# Mutating a nanobody against Gll3226

The target was the Gll3226 protein from Actinomycetes.

Target sequence: MSERNKAAARTVFSVWNTGDLGRLDEIIAPDAVHHDPYDPHGGEGLAGLKKAIESSRRLYPDLDIRVEDQIAEGDRVATRWVAAMTRDGTLRSVAGITIDRFEAGKIVEAWRSMDMLGLVRAEGADRRRTDA

Starting nanobody, numbered sequentially along the chain: QVQLVETGGGLVQPGGSLRLSCTASGFTFSDFHMNWVRQAPGKGLEWLSSITLFTGRTTYADSVKGRFTISRDNAKNTLYLQMNSLQPDDTAVYFCARGPALGTVEGLDYWGQGTQVTVSS

Co-folded model of the target and the binder:
Amino acid sequence: MSERNKAAARTVFSVWNTGDLGRLDEIIAPDAVHHDPYDPHGGEGLAGLKKAIESSRRLYPDLDIRVEDQIAEGDRVATRWVAAMTRDGTLRSVAGITIDRFEAGKIVEAWRSMDMLGLVRAEGADRRRTDA
Amino acid sequence: QVQLVETGGGLVQPGGSLRLSCTASGFTFSDFHMNWVRQAPGKGLEWLSSITLFTGRTTYADSVKGRFTISRDNAKNTLYLQMNSLQPDDTAVYFCARGPALGTVEGLDYWGQGTQVTVSS
Repeated sequence: MSERNKAAARTVFSVWNTGDLGRLDEIIAPDAVHHDPYDPHGGEGLAGLKKAIESSRRLYPDLDIRVEDQIAEGDRVATRWVAAMTRDGTLRSVAGITIDRFEAGKIVEAWRSMDMLGLVRAEGADRRRTDA
Repeated sequence: QVQLVETGGGLVQPGGSLRLSCTASGFTFSDFHMNWVRQAPGKGLEWLSSITLFTGRTTYADSVKGRFTISRDNAKNTLYLQMNSLQPDDTAVYFCARGPALGTVEGLDYWGQGTQVTVSS
């Protein structure tokens, strides 16, 4: 059970990377609740998540998310992840954790927490451009 | 020292295939987007393809989409370019180039000396 739930959670991140939204139909309940303070579609279930993924991929064409770690207890999976994307001309990263709650093999509720400092600042006083 | 060394170039007939390799050393390969760029005789540089640092998302220039495939093996510090259906217009020096890394601006900050690909009957 926990290994199946961990794999389902990883599939969500794979969809963020690929855009293959149809894969979510088997793993996220249509009325799932998404607690993400930076997502205006969090109360709109599976359809809302699809909109969020589409919007993010359009805004950040190089968006690339790596799963770092997973733990599971009961009907919950915690996934630690890092996302890379180019924002304002700089490749930035955001680290975060998502907790997914499962019922009958589908995600019914999720909580996302992430460190936004990586998206707000860049460091690198001596960066070079190498167009040659 | 940062080093990028391209191999696998050579002479090939039109319609043929080649696989280029780029071996990286002197930096943490997995921290960088990686890129292929080429320069035809007497021409400017042409970006061909990029692959992202975490999961390897790929992008391609229209001129090579469908014919070329970029890939990377972070365990071997190696970048690859599989080139199929080669035509005379693909004749060029092919360069592997790194960049960006996390926290750096867009662009390519280091690249190899290149490998010659010649497509000719």

All structures and binding effects here were computed, not measured.

## F54Y+T55K+V105E+L108R

In the binder's CDR2, Phe54 lay against target Asp64, Arg66, Val82 and Ala84, and Thr55 hydrogen-bonded to Asp64. In CDR3, Val105 grazed the target and Leu108 made no lasting contact.

With these mutations introduced, predicted affinity fell sharply, and the starting design remained the parent. No reliable binding mode emerged, possibly because the hold on Asp64 was disturbed.

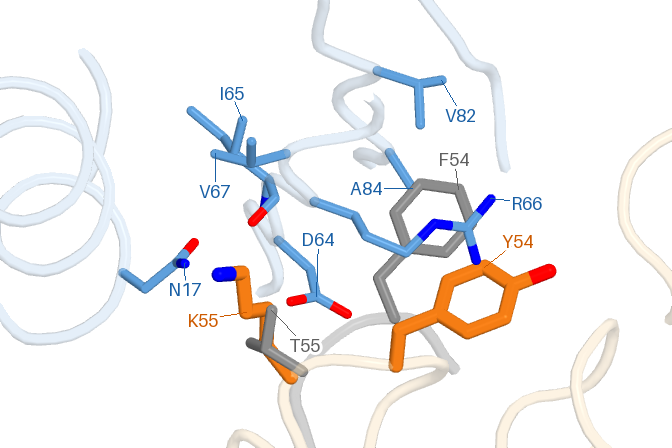
F54Y+T55K on the parent's pose near target Asp64 and Arg66, with old side chains gray, new ones orange and target residues blue. Throughout, dashed lines are the polar contacts of just the one model drawn; some don't hold up in repeat predictions, and the text doesn't count them.

## T52H+T55K+G103R+Y110H

Binder Thr52 and Thr55 both hydrogen-bonded to Asp64 on a target strand. In CDR3, Gly103 paired backbone to backbone with target Leu91, while Tyr110 had no steady partner.

The change was predicted to destabilize binding. The variant could not be placed confidently. Larger residues probably cannot reproduce the threonines' short-range hydroxyl bonds.

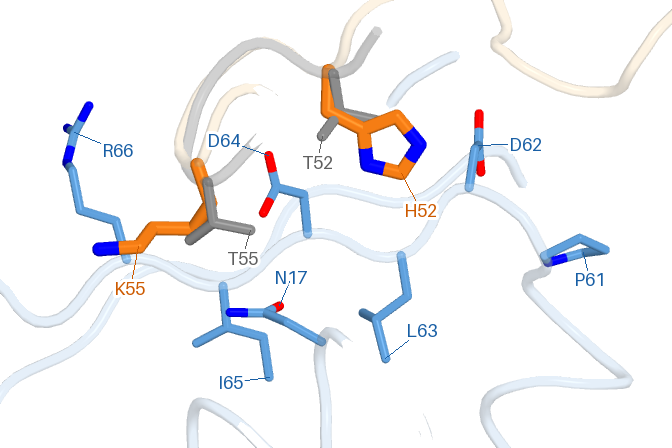
T52H+T55K near target Asp62 and Asp64.

## H33Y+V105A

His33 in CDR1 hydrogen-bonded to target Asp62 and rested on Leu91. Binder Val105 brushed target Gly89 and Thr90.

Following these mutations, the target was predicted to be bound better, and this variant became the parent. Tyr33 kept the histidine's contacts and also packed against Asp62, while binder Arg57 gained contact with target Asp64. Ala105 stayed peripheral, so the larger ring may have helped, though neither mutation was tested alone.

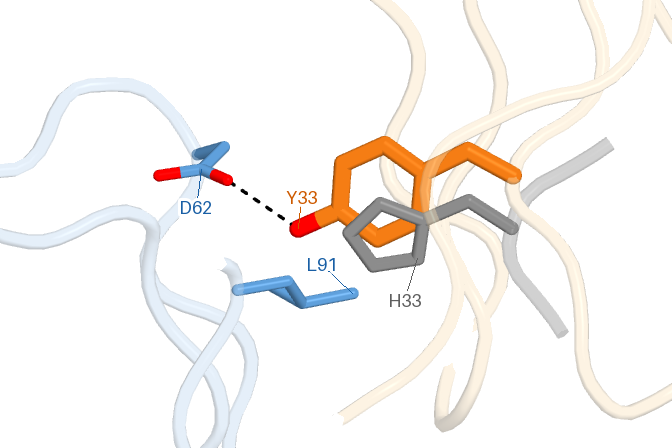
H33Y beside target Asp62 and Leu91.

## T28S+T55S

Thr28 in CDR1 had no stable contact, whereas binder Thr55 bonded to target Asp64 through both backbone and side chain.

With the serines introduced, modelled affinity fell steeply. Ser28 remained uninvolved and Ser55 only grazed Asp64, which now bonded to the backbone of binder Gly56. Binder Phe54 lost target Ala84, and binder Arg57 shifted its packing from Asp64 to Asp62. Threonine's methyl group may have steadied the loop in this parent.

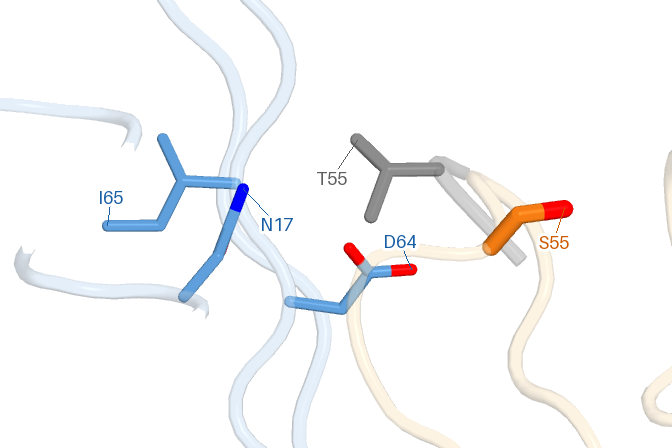
T55S near target Asn17, Asp64 and Ile65.

## T55R+A105S

These mutations replaced binder Thr55, a partner of target Asp64, and Ala105 at the interface edge.

The computed verdict was strongly destabilizing for binding, with no dependable pose. Although arginine complements aspartate's charge, it may be too long for this site.

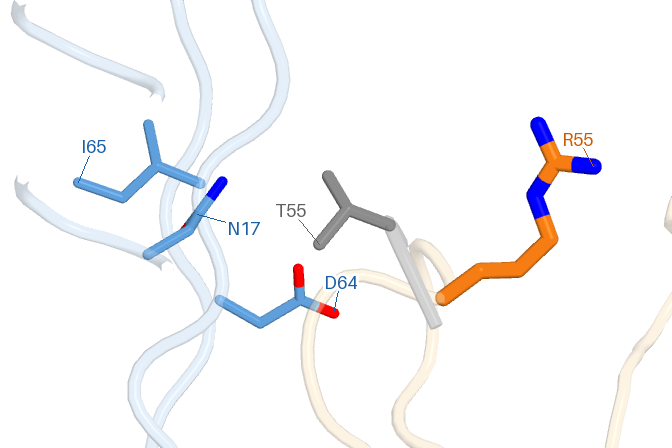
T55R near target Asn17 and Asp64.

## T52Y+L53Y+F54M+T55V

Along CDR2, Thr52, Phe54 and Thr55 all engaged target Asp64, while Leu53 skimmed Asp64 and Leu91.

Following this change, the target was expected to be bound far worse than by the parent. No convincing complex formed. Losing both threonine hydroxyls is a plausible cause: valine mimics threonine's shape, but its side chain cannot hydrogen-bond.

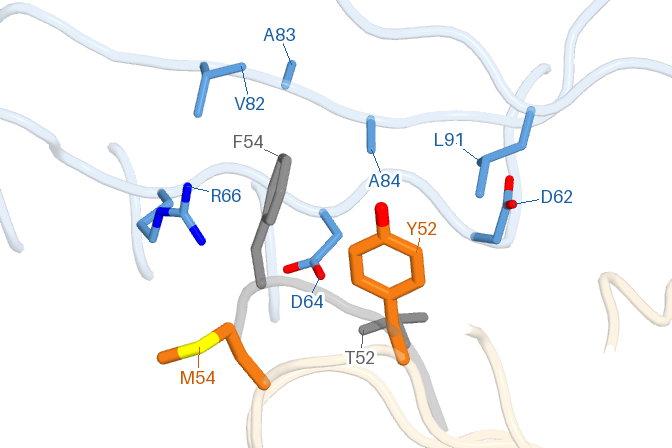
T52Y+F54M on the parent's pose near target Asp64, Arg66 and Val82.

## F54L+T55S

Binder Phe54 covered target Asp64, Arg66 and the strand from Val82 to Ala84, next to Thr55 and its bonds to Asp64.

With this pair introduced, predicted affinity dropped greatly, and the binder's position was uncertain. Leucine may cover the strands less well than a flat ring, although the serine could also be responsible.

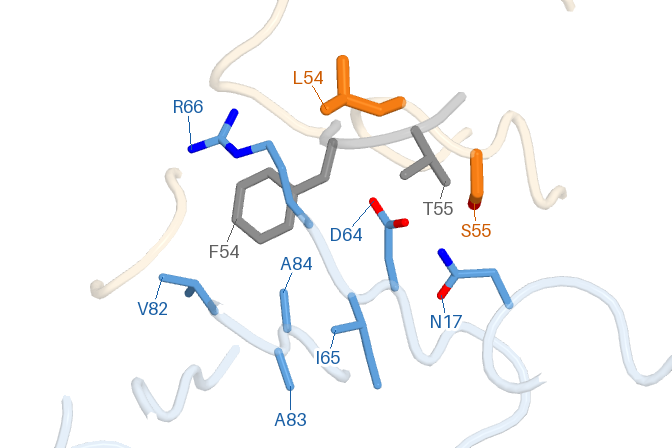
F54L+T55S near target Asp64, Val82 and Ala84.

## Y33R+T52I+G103A+A105G

Binder Tyr33, Thr52 and Gly103 hydrogen-bonded to target Asp62, Asp64 and Leu91, respectively. Ala105 scarcely reached the target.

The combination was predicted to be highly destabilizing for binding and gave no trustworthy pose. Isoleucine's lack of a hydroxyl for Asp64 is one possible cause among several.

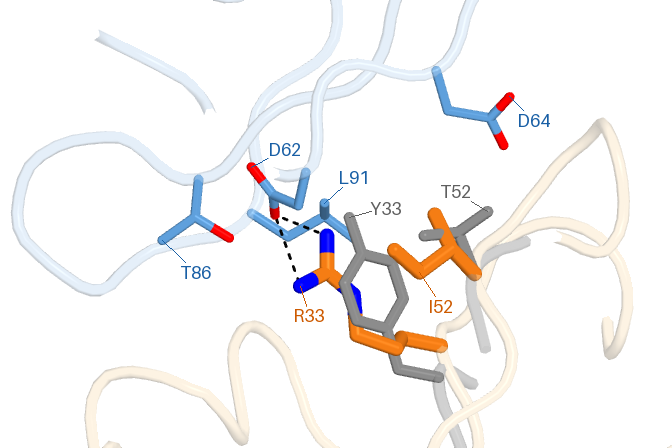
Y33R+T52I near target Asp62, Asp64 and Leu91.

## F54K+T55H+P100F+G103K

Binder Phe54 and Thr55 held target Asp64, while Pro100 and Gly103 in CDR3 met target Leu91.

Following these mutations, the target was predicted to be bound much more weakly. No clear arrangement emerged. Lysine at 54 would plausibly suit neither the nonpolar Val82 and Ala84 nor the positive Arg66 of the target.

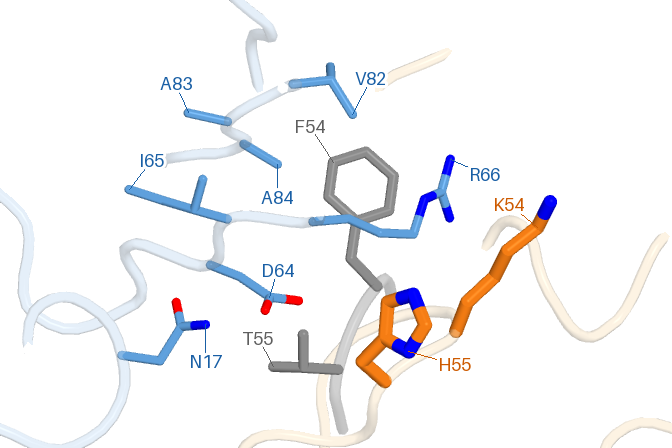
F54K+T55H on the parent's pose near target Asp64, Arg66 and Val82.

## Y33H+G103E

Binder Tyr33 touched target Asp62 and Leu91, and the Gly103 backbone bonded to Leu91.

With histidine restored and glutamate introduced, computed affinity rose, making this the parent. The binder shifted: His33 bonded to both backbone and side chain of Asp62, while Glu103 had no steady contact. Binder Leu53 settled against target Asp64 and Ala84, Phe54 reached target Ile65, and Pro100 left Leu91. Since His33 merely restored the starting residue, replacing the flexible glycine probably encouraged the new fit.

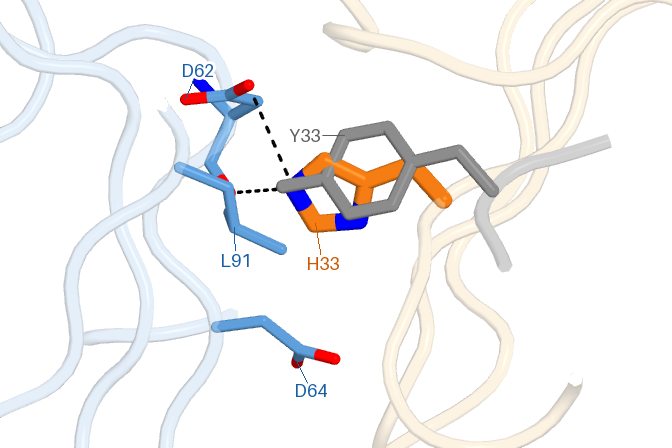
Y33H beside target Asp62, Asp64 and Leu91.

## F32Y+H33M+L53W+F54M

In CDR1, Phe32 grazed target Leu91 and His33 bonded to Asp62. In CDR2, Leu53 and Phe54 both lay against target Asp64 and Ala84.

The modelled effect on binding was severely destabilizing, and the pose was unresolved. Methionine cannot reproduce histidine's hydrogen bonds, and tryptophan may have crowded the strands.

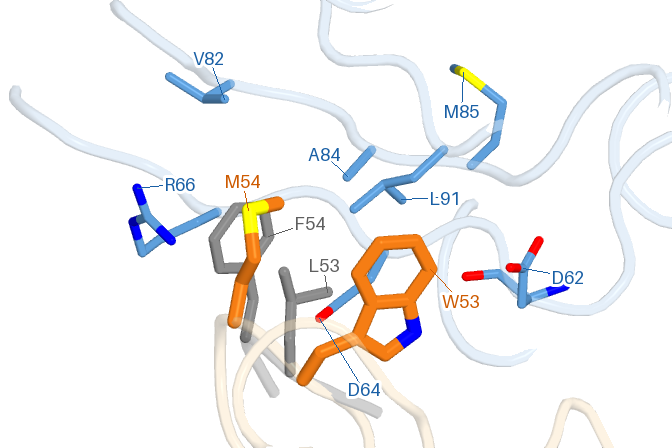
L53W+F54M near target Asp64, Arg66 and Ala84.

## D31N+T55S

Asp31 in CDR1 lightly touched target Leu91. Binder Thr55 both bonded to and packed against target Asp64.

Following this pair, the target was expected to be bound worse than by the parent. Asn31 found no steady partner. Ser55 kept the hydrogen bonds but packed against target Asn17 instead of Asp64, perhaps a poor exchange in this setting.

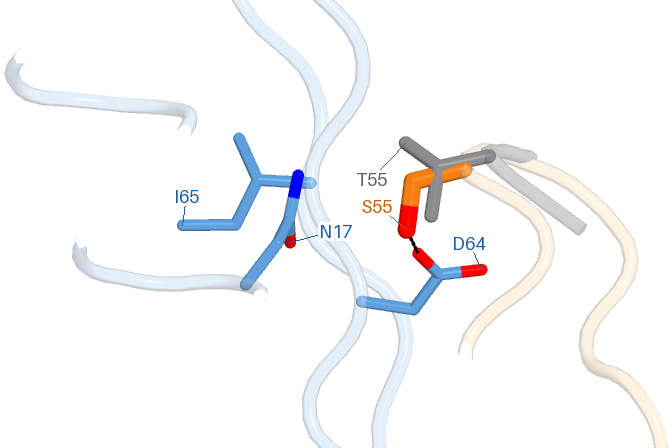
T55S beside target Asn17 and Asp64.

## T55K+A101H

Binder Thr55 engaged target Asp64, and the backbone of Ala101 in CDR3 bonded to target Asp62.

With both replaced, predicted affinity fell markedly, and no reliable pose remained. The larger side chains may have disrupted bonding to both aspartates.

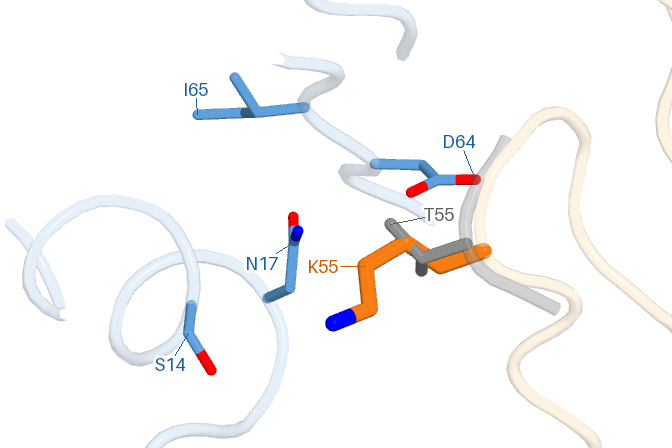
T55K near target Ser14, Asn17 and Asp64.

## T55N+A101H

The same binder residues, Thr55 at target Asp64 and Ala101 at target Asp62, were mutated again.

The change was computed to destabilize binding greatly, again without a credible pose. A smaller, neutral residue at 55 brought no rescue, so either asparagine also fitted poorly or His101 was itself harmful.

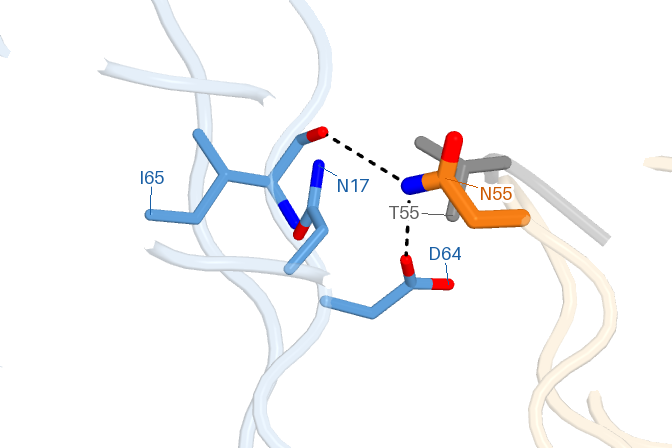
T55N near target Asn17, Asp64 and Ile65.

## T55Y+A101Y

Tyrosines replaced binder Thr55 and Ala101, the hydrogen-bond partners of target Asp64 and Asp62.

Following this change, the target was predicted to be bound far less well. Tyr55 lay against target Asn17 and Thr18, keeping only its backbone bond to Asp64. Tyr101 touched Asp62 without the backbone bond, and binder His33 lost its bond to the Asp62 backbone. The new packing apparently could not repay the lost hydrogen bonds.

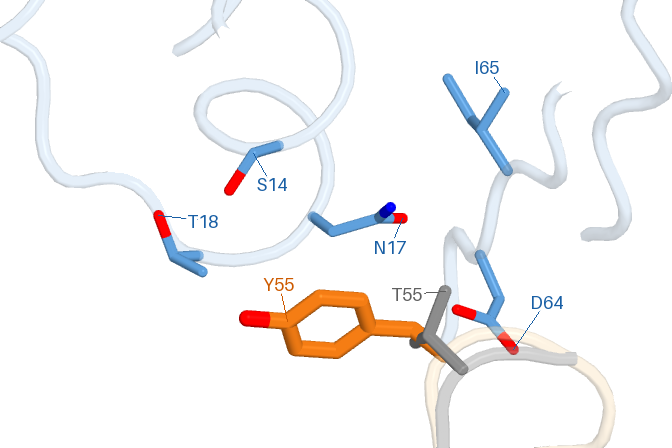
T55Y near target Asn17, Thr18 and Asp64.

## D31N+L53A+T55S+A105V

Binder Asp31 grazed target Leu91, Leu53 rested on Asp64 and Ala84, and Thr55 bonded to Asp64. Binder Ala105 had no lasting contact.

With these mutations introduced, predicted affinity rose, and the variant became the parent. Asn31 hydrogen-bonded to target Arg66, Ala53 hardly reached Asp64, and Ser55 kept its bonds while touching target Asn17. Binder Arg57 gained a salt bridge to Asp64 and Phe32 packed against Leu91, although His33 lost its bond to the target Asp62 side chain.

D31N+T55S had been unfavorable on the same parent, so L53A, A105V or both made the difference. Since Val105 made no steady contact, the likelier explanation is that a smaller residue at 53 let its neighbors settle.

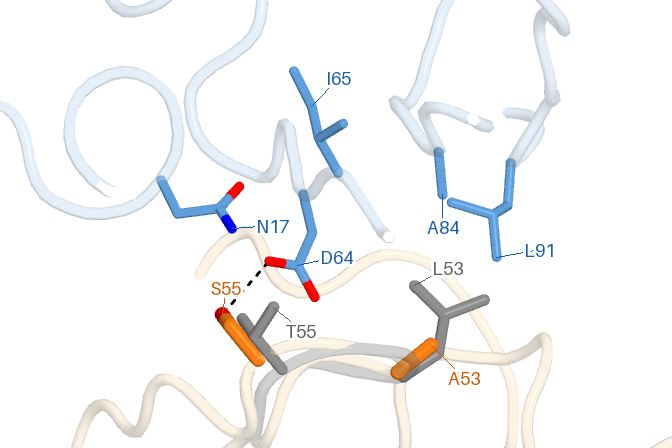
L53A+T55S near target Asn17, Asp64 and Ala84.

## S55T+P100A

Binder Ser55 contacted target Asn17 and Asp64, and Pro100 leaned on target Thr86.

The predicted verdict was strongly destabilizing for binding. Thr55 retained the Asp64 bonds but left Asn17, and Ala100 still touched Thr86. Binder Ala101 lost its backbone bond to target Asp62, while Ala53 gained one to Asp64. These modest changes do not readily explain so large a loss, though proline may have held CDR3 in shape.

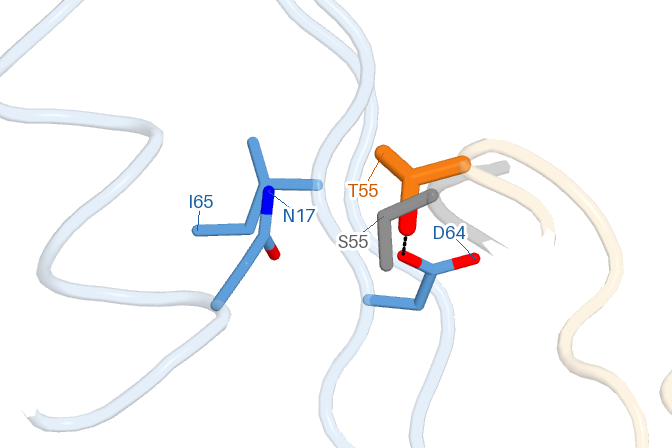
S55T near target Asn17, Asp64 and Ile65.

## The resulting design and what the target favors

The best design came from D31N+L53A+T55S+A105V. It differed from the start by D31N+L53A+T55S+G103E and was predicted to bind far better, with a confidently modelled interface.

Final sequence: QVQLVETGGGLVQPGGSLRLSCTASGFTFSNFHMNWVRQAPGKGLEWLSSITAFSGRTTYADSVKGRFTISRDNAKNTLYLQMNSLQPDDTAVYFCARGPALETVEGLDYWGQGTQVTVSS

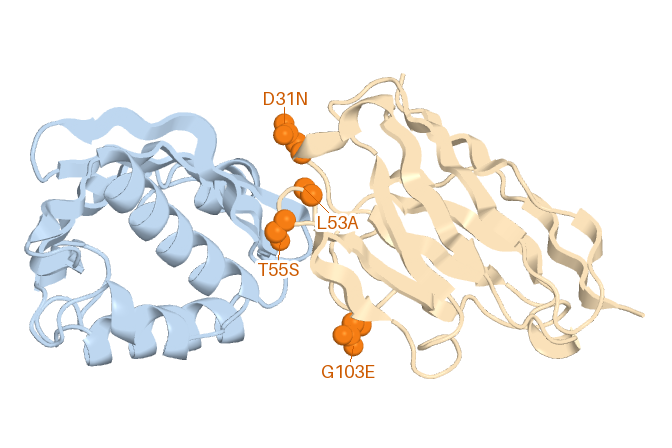
The final complex, with the target pale blue, the binder pale orange and side chains that differ from the start as orange spheres.

The predictions favored a binder organized around target Asp62 and Asp64. At Asp64, they favored small hydroxyl residues at binder positions 52 and 55, supported by binder Arg57. Serine at 55 appeared in an improvement only alongside L53A+A105V, so the choice between serine and threonine seemed to depend on context. At Asp62, they favored a hydrogen-bonding ring at binder position 33, histidine or tyrosine, and the backbone of a small Ala101.

Around this polar core, the preferred binder laid Phe54 over target Val82 and Ala84, Phe32 on Leu91, and Pro100 and Leu102 on Thr86. It also had Asn31 facing target Arg66, a small residue at 53 and glutamate at 103.

The predictions disfavored variants that put long or bulky residues at 55 or 101, enlarged residue 53, or replaced Thr52, Phe54 or Pro100. Positive side chains at 33 or 55 never accompanied a gain, despite the nearby aspartates. Because every variant combined mutations, these preferences for individual positions remain inferences.